Refining a minibinder against a CobE/GbiG C-terminal domain-containing protein

The target, a CobE/GbiG C-terminal domain-containing protein from Pseudomonadota, had this sequence: MSLGSRRVALGLGCDRGTPEATIAQAVQEALAAAGLAPEQVAAGASITLKADEVGLLAFAERFGLTLTFYPPEVLATVPVPNPSETVRKYTGTPSVSEAAALLAAGTDMSRLLIEKHKLRGPDGRNATVSIALLP

The starting binder, 94 residues long, had this one: HEEEEGLSEEGRKEKRKRLLREAFELFFKMEAVGEKIDEQRGKDEEKLRKLEEEFDRLREEFEKVLEEAVKLGDKELRLLMIAMLLILSHYTFF

Predicted structure:
């Protein structure tokens, strides 16, 4: 069953210089994995360090997505899943895309539909996408 | 080291100072490796891979220091170190 008319937020991360095409494909794959249509995306977010990434900005413009950029100290306050170790669950191992998605959606990690989808493009540069369900 | 485990106020202050010093030392080492990673993207893939391995090794050391900060119960130090890792994601996204 699809999520119907439920709205989601994207958390986006990328390597320096990642092309728009890599970001777009990562988003398409993440939405497909979650069973979501592009029209269900209400917002996007990333870290202020990526605010000048041409590929990310171009993707947002083409997709019609409002991007919010959060500073590291804000993202650091957001609890996120730590898939690597139980011992690290209390540290909240940082992830830009997960924390950004949760802030943009105004929710917590129980509503994180896609924790982290990563795509490596042909030039070896990566994009990551997290998807959080809006309340 | 028995005094570090005793939870005295002076012991906690000394451990906080040590952890903070270690965190900054590792942060600047990772920053330096990260700058080299940026220079090598799209160039020498074998050199890039070795630099990424070094960055990962340093990150593991940093995370061990972070774990000690968590065990100390120092919320401010913990948040500072998480922000440092997020800043470092600028060089190699993890």
């Amino acid at each position: 069953m699809s999520l119907g008319s439920r709205r989601v937020a994207l958390g986006l991360g990328c390597d320096r210089g990642t092309p728009e095409a890599t970001i777009a494909q990562a988003v398409q794959e993440a939405l497909a994995a979650a069973g979501l249509a592009p029209e269900q995306v209400a917002a996007g977010a990333s870290i202020t360090l990526k605010a000048d990434e041409v590929g990310l900005l171009a993707f947002a413009e083409r997709f019609g997505l409002t991007l919010t950029f959060y500073p590291p100290e804000v993202l650091a306050t957001v609890p996120v899943p730590n898939p690597s170790e139980t011992v690290r669950k209390y540290t909240g191992t940082p992830s830009v895309s997960e924390a950004a998605a949760l802030l943009a959606a105004g929710t917590d990690m129980s509503r994180l539909l896609i924790e982290k989808h990563k795509l490596r493009g042909p030039d070896g540069r990566n994009a990551t996408v997290s998807i959080a369900l809006l309340p | 080291h028995e005094e570090e485990e005793g939870l005295s106020e002076e012991g906690r202050k000394e451990k906080r100072k040590r952890l903070l010093r270690e965190a900054f030392e590792l942060f600047f080492k990772m920053e330096a490796v990260g700058e080299k990673i940026d220079e090598q993207r799209g160039k020498d893939e074998e050199k890039l891979r070795k630099l990424e391995e070094e960055f990962d090794r340093l990150r593991e050391e940093f995370e061990k220091v972070l774990e000690e900060a968590v065990k100390l119960g120092d919320k401010e130090l913990r948040l500072l170190m998480i922000a440092m890792l997020l800043i470092l994601s600028h060089y190699t996204f993890f």

The binder's third helix lay along the site, with Ile82, Ala83, Leu85, Leu86 and Ile87 covering a largely nonpolar target patch that included Leu49, Pro72, Leu75, Ala76, Pro94 and Val96. Binder Phe93, in the tail beyond that helix, rested near target Gly13, Cys14 and Thr128. At the polar edge, binder Asp38 and His90 met target Arg16, while binder Arg41 and Glu45 formed salt bridges with target Asp15 and Arg120, respectively.

All structures and binding effects here were computed, not measured. Each candidate carried one or more swaps in the binder and was compared with the template, the best design up to that point.

Candidate 1. The L86Q variant's predicted affinity sank below the template's. Leu86, in the third helix, had nestled among target Pro72, Leu75, Ala76, Pro94, Ser95 and Val96, whereas the glutamine variant could not be placed reliably. Burying a polar amide in this nonpolar hollow was probably costly.

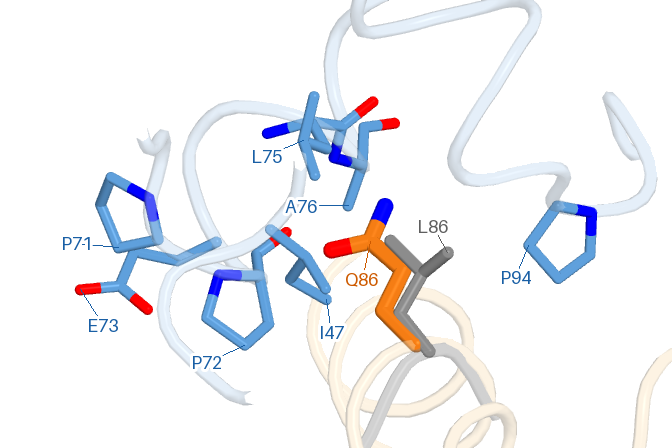
L86Q, overlaid on the earlier pose, near target Pro72, Leu75, Ala76 and Pro94, with the old side chain gray, the new one orange and target residues blue. Throughout, dashed lines are the polar contacts of just the one model drawn; the text goes by what most predictions agree on, which may be fewer bonds.

Candidate 2. From what the model said, L85Y+S89N likely diminished binding. In the third helix, Leu85 had leaned on target Pro94, and Ser89 had grazed target Lys50 and Val96. Both replacements were larger and may have crowded the interface, but the variant's position was too uncertain to blame either.

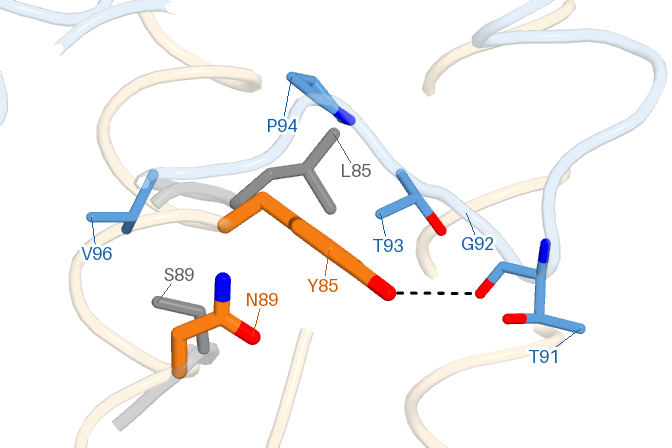
L85Y+S89N beside target Thr93, Pro94 and Val96.

Candidate 3. Applied to this binder, R41H was predicted to be neutral. Arg41, in the loop after the first helix, had touched target Arg125 and paired with Asp15. Histidine kept no stable contact, and binder Phe93 lost touch with target Cys14. The salt bridge seemed dispensable, perhaps because a nearby target arginine offset its benefit. The template was unchanged.

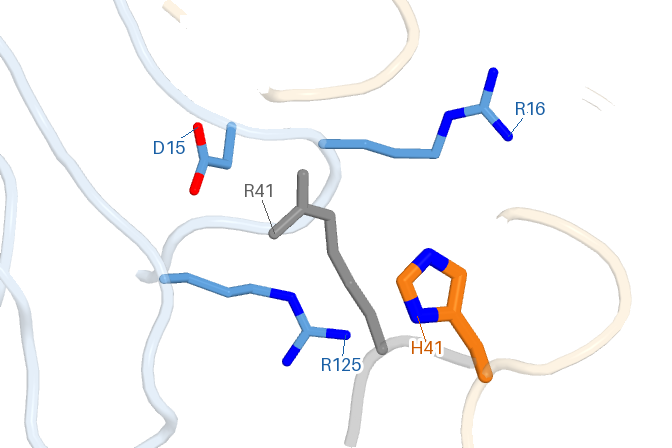
R41H with target Asp15, Arg16 and Arg125.

Candidate 4. The L66Y+L86F variant showed essentially unchanged binding in the model and was not adopted. Phe86 kept all of leucine's partners and added target Ala99. In the second helix, Tyr66 just reached target Tyr90, where leucine had made no lasting contact. The hollow around position 86 apparently accepted a larger nonpolar group, with no net gain for the pair.

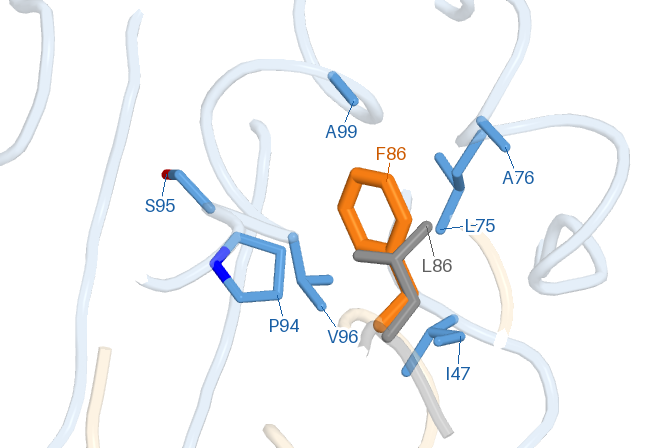
L86F among target Leu75, Ala76, Pro94, Val96 and Ala99.

Candidate 5. The binder with R41K+F93N was expected to match the template, which stayed in place. Lys41 preserved the salt bridge to target Asp15 but no longer lay against Arg125. Asn93 traded phenylalanine's contacts with target Gly13, Cys14, Asp15, Val96 and Thr128 for Lys118 and Asn126. This suggested that the tail did not need an aromatic ring there.

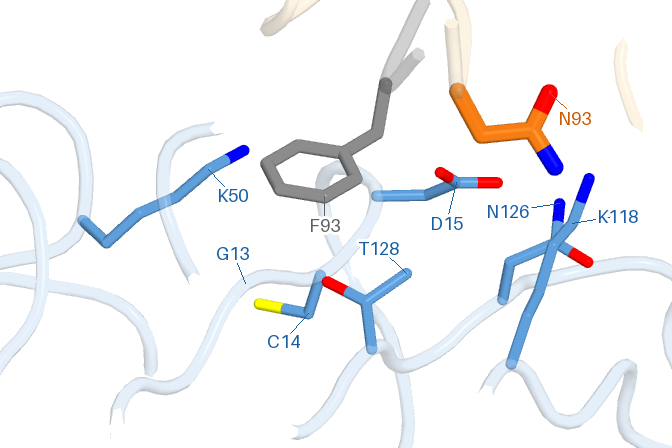
F93N with target Gly13, Cys14, Lys118, Asn126 and Thr128.

Candidate 6. The H90Q variant's computed affinity rose above the template's. Late in the third helix, His90 had both lain against target Arg16 and hydrogen-bonded to it; glutamine kept only the hydrogen bond. A flexible, neutral amide may suit the arginine better than a rigid ring, although the contacts alone did not explain the gain. This candidate became the template.

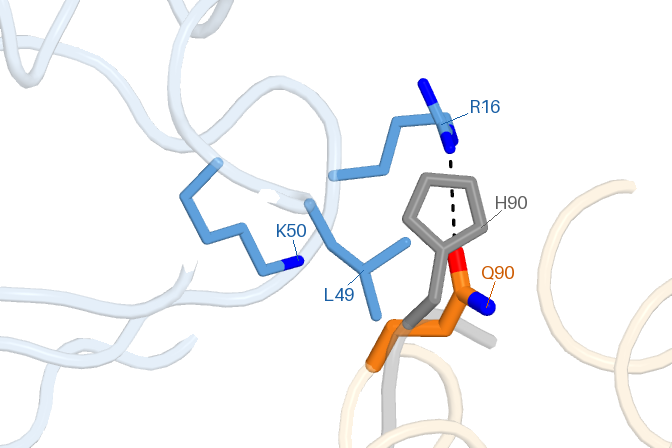
H90Q near target Arg16, Leu49 and Lys50.

Candidate 7. According to the model, F93I likely enhanced binding. In the current template, Phe93 had touched target Cys14, Asp15, Lys118 and Asn126. Isoleucine fitted against Gly13, Cys14, Val96, Asn126 and Thr128, with backbone hydrogen bonds to Asp15 and Lys118. Binder Gln90 also gained backbone hydrogen bonds with target Arg16 and Lys50, and binder Tyr91 settled onto Arg16. The smaller side chain probably let the tail sit closer, and it was carried forward.

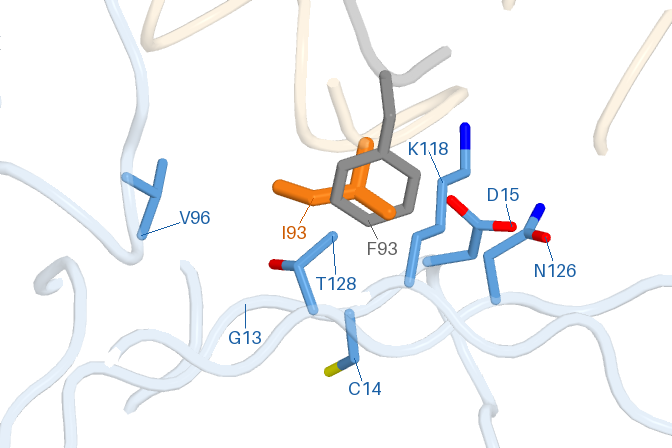
F93I among target Gly13, Cys14, Asp15, Val96, Lys118 and Thr128.

Candidate 8. E39K+R59H was predicted to be detrimental to binding. Neither Glu39, in the first helix, nor Arg59, in the second, had held a steady contact, and of their replacements only His59 brushed the target, at Thr93. Elsewhere, binder Glu45 lost its salt bridge to target Arg120, binder Arg41 packed less closely on target Asp15, and binder Ile93 exchanged target Val96 for Ala127. The harm therefore appeared to be indirect.

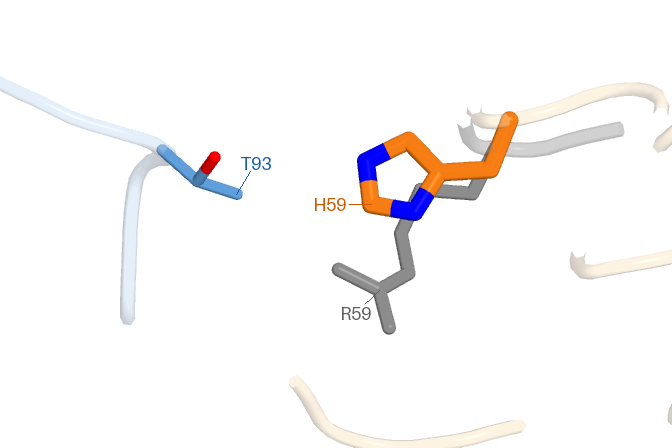
R59H next to target Thr93.

Candidate 9. The L79A+I93L variant showed much poorer predicted binding. Leu79, in the third helix, had rested on target Thr77, while alanine only skimmed Ala76. Leu93 gained target Ala127 but gave up Gly13, Val96 and the backbone hydrogen bond with Asp15. Binder Gln90 lost its backbone bond with target Arg16, and binder Tyr91 left that arginine. Either the shortened side chain or the differently branched one could have been responsible.

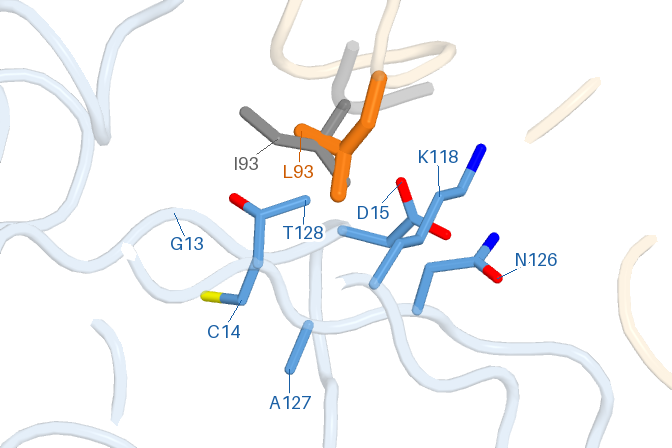
I93L with target Cys14, Lys118, Asn126, Ala127 and Thr128.

Candidate 10. The binder with R41H+K75E+L79I was computed to outbind the template. Arg41 had paired with target Asp15 but also sat near the like charges of Arg120 and Arg125. Histidine plausibly eased that repulsion, while still touching Arg125 and hydrogen-bonding to the backbone of target Asp123. In the third helix, Ile79 kept the contact with target Thr77, and position 75 stayed clear of the target. R41H alone had been neutral in the starting design, so no single swap could take the credit. All three entered the template.

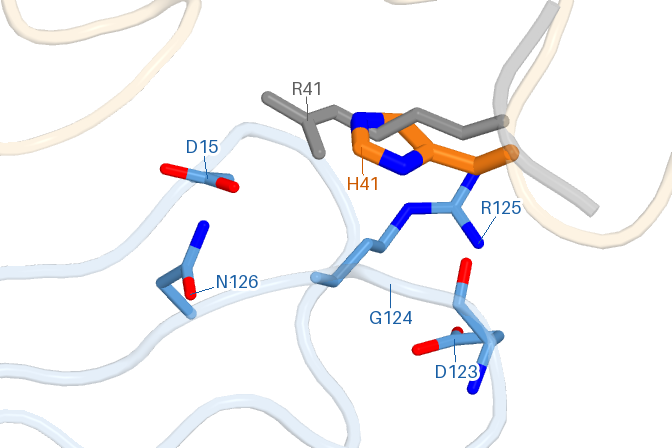
R41H beside target Asp15, Asp123, Gly124 and Arg125.

Candidate 11. The L85E variant's modelled affinity fell below the template's. Glutamate lay against target Pro94 just as leucine had, and binder Leu86 even regained a contact with target Pro72. The likely cost was chemical: a carboxylate against a proline ring gives up some water and finds no charged partner in return.

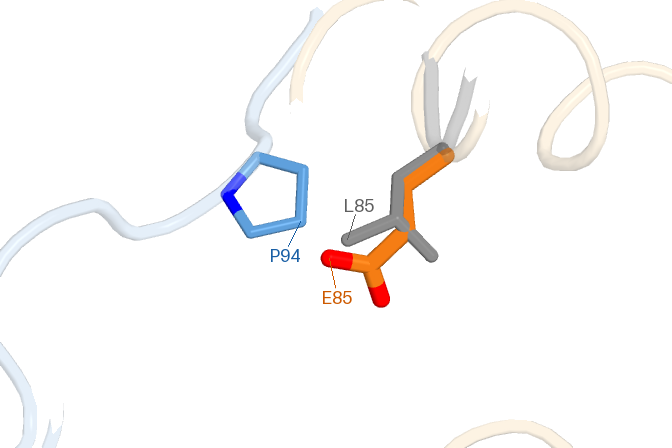
L85E against target Pro94.

Candidate 12. By the model's account, H41Q+Y91Q likely diminished binding a great deal. His41 had engaged target Asp123 and Arg125, and Tyr91 had covered target Arg16, but neither glutamine found a stable partner. The binder shifted, breaking salt bridges from its Glu35 to target Arg16 and from its Glu52 to target Arg120. Rings pack well against arginine, so losing either may have loosened this edge.

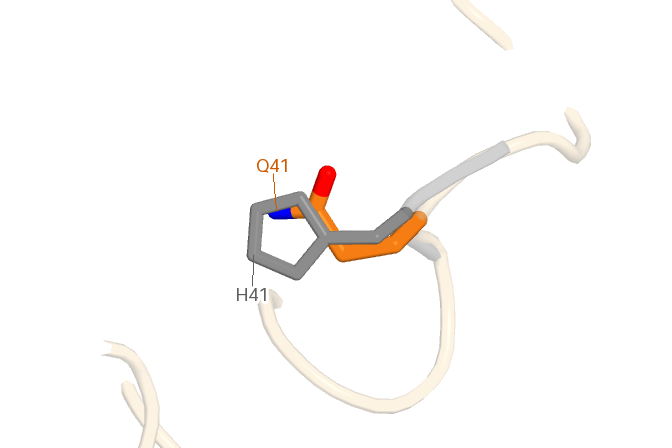
H41Q, with the earlier binder overlaid on the new pose and no target residue near enough to draw.

Candidate 13. Applied to the template, H41R+E63I+I93N was predicted to be strongly detrimental. Arg41 recovered the salt bridge with target Asp15, along with its unfavorable closeness to Arg120 and Arg125. Ile63, in the second helix, made only a glancing contact with target Arg88. Asn93 sat loosely, without isoleucine's backbone hydrogen bonds, and binder Tyr91 came off target Arg16. The loss could not be assigned to one swap.

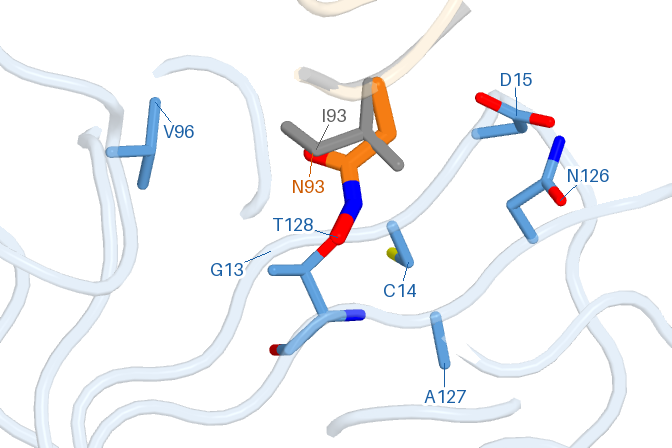
I93N near target Gly13, Cys14, Asp15, Asn126 and Thr128.

Candidate 14. The L48F variant showed poorer binding in the model. Leu48, in the second helix, had lightly touched target Arg120 and Gly124. Phenylalanine made no lasting contact, and the salt bridge between binder Glu35 and target Arg16 disappeared. The bulkier ring may have nudged the binder, though the contacts gave no clear cause.

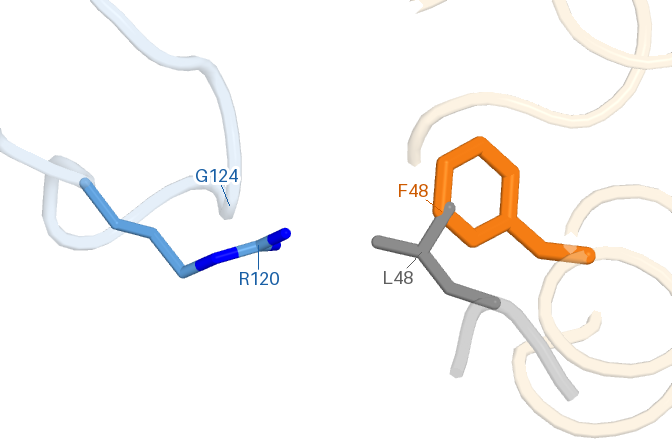
L48F near target Arg120 and Gly124.

Candidate 15. The binder with L86A was expected to underperform the template by a wide margin. Leucine had filled the space among target Leu75, Ala76, Pro94, Ser95 and Val96, while alanine merely grazed Ile47, Pro72, Pro94 and Val96. A methyl group presumably left the hollow underfilled. Together with L86Q, this suggested that the position needed both bulk and nonpolar character.

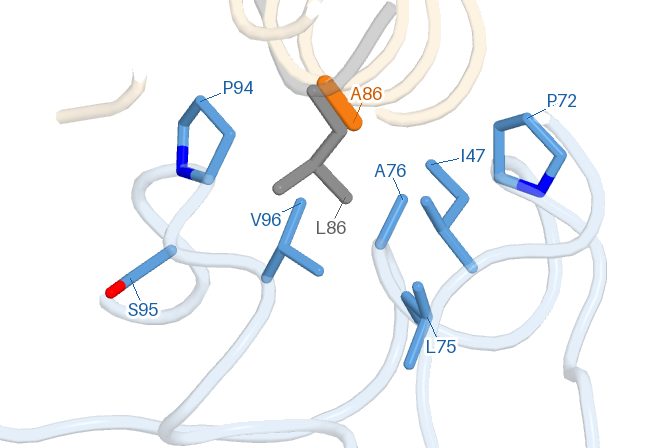
L86A among target Ile47, Pro72, Leu75, Pro94 and Val96.

Candidate 16. The T92K+I93N variant's predicted affinity climbed above the template's. Asn93 retained isoleucine's contacts with target Gly13 and Cys14 and the backbone hydrogen bonds with Asp15 and Lys118, and it added a hydrogen bond to Thr128. Thr92 had only brushed target Asp15 and Asn126, and Lys92 sat near target Lys118, a like charge that offered no obvious benefit. In the third helix, Ile82 gained target Thr93, while Leu85 and Leu86 lost target Pro94. Asn93 had appeared in a neutral and a much poorer candidate, so its value probably depended on its surroundings. Both swaps joined the template.

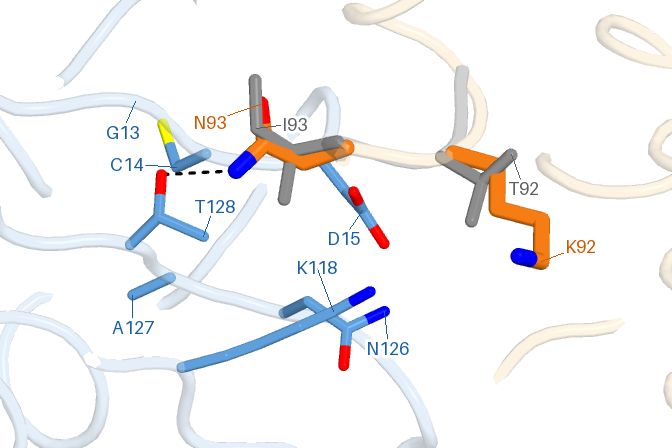
T92K+I93N with target Gly13, Cys14, Asp15, Lys118 and Thr128.

Candidate 17. From what the model said, A83N+N93S+F94M likely weakened binding severely. Ala83 had fitted against target Pro72, Asn93 had hydrogen-bonded to target Thr128, and Phe94 had rested on target Ser95. The variant had no dependable placement, so its contacts could not be read. Crowding at the proline, a shorter reach at position 93 and the missing ring were all possible causes.

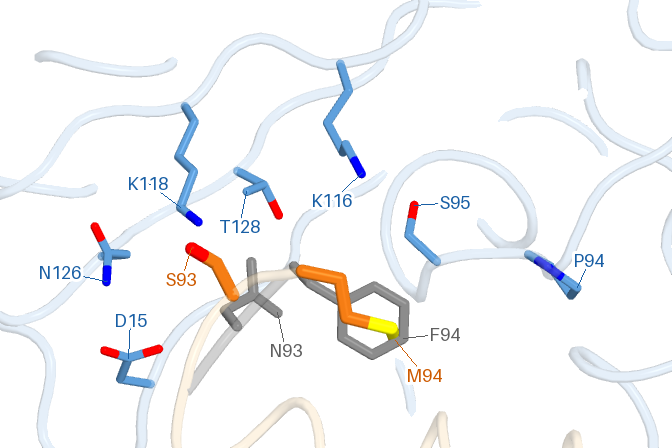
N93S+F94M, overlaid on the earlier pose, near target Asp15, Ser95, Lys118 and Thr128.

Candidate 16 was the best design overall, differing from the start by R41H+K75E+L79I+H90Q+T92K+F93N. Its interface was modelled with confidence, and it was predicted to bind far better than the starting binder.

Its sequence was: HEEEEGLSEEGRKEKRKRLLREAFELFFKMEAVGEKIDEQHGKDEEKLRKLEEEFDRLREEFEKVLEEAVKLGDEELRILMIAMLLILSQYKNF

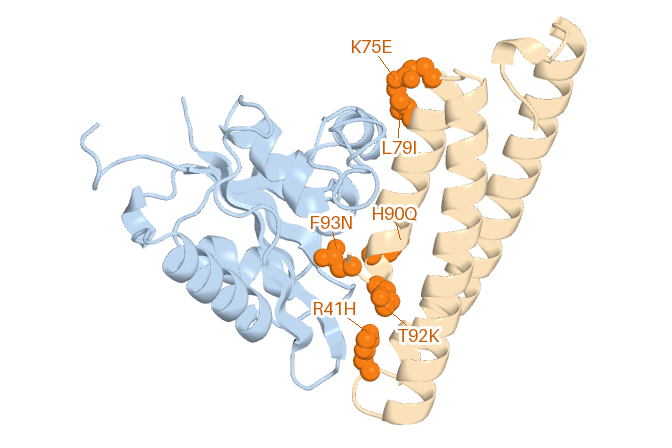
The whole final complex, with the target pale blue, the binder pale orange and the side chains that differ from the start as orange spheres.

The predictions favored a nonpolar third helix over the target's Pro72, Leu75, Ala76 and Val96 patch. Binder position 86 needed a substantial hydrophobic side chain: leucine served, phenylalanine appeared tolerated, and glutamine or alanine cost predicted affinity. Ile79, Ile82, Ala83 and Ile87 completed that face, and position 85 preferred leucine to glutamate.

In the tail, the predictions favored a compact residue at position 93 that allowed backbone hydrogen bonds with target Asp15 and Lys118. Isoleucine did so, as did asparagine alongside Lys92, but size alone was no guarantee, since leucine and serine appeared only in much poorer combinations.

At the polar edge, the favored design surrounded target Arg16 with binder Glu35, Asp38, Gln90 and Tyr91, paired binder Glu52 with target Arg120, and set binder His41 against target Arg125. The main things to avoid, by these predictions, were polar or undersized side chains on the nonpolar patch, extra bulk at position 48, and combinations that pulled the binder away from target Arg16.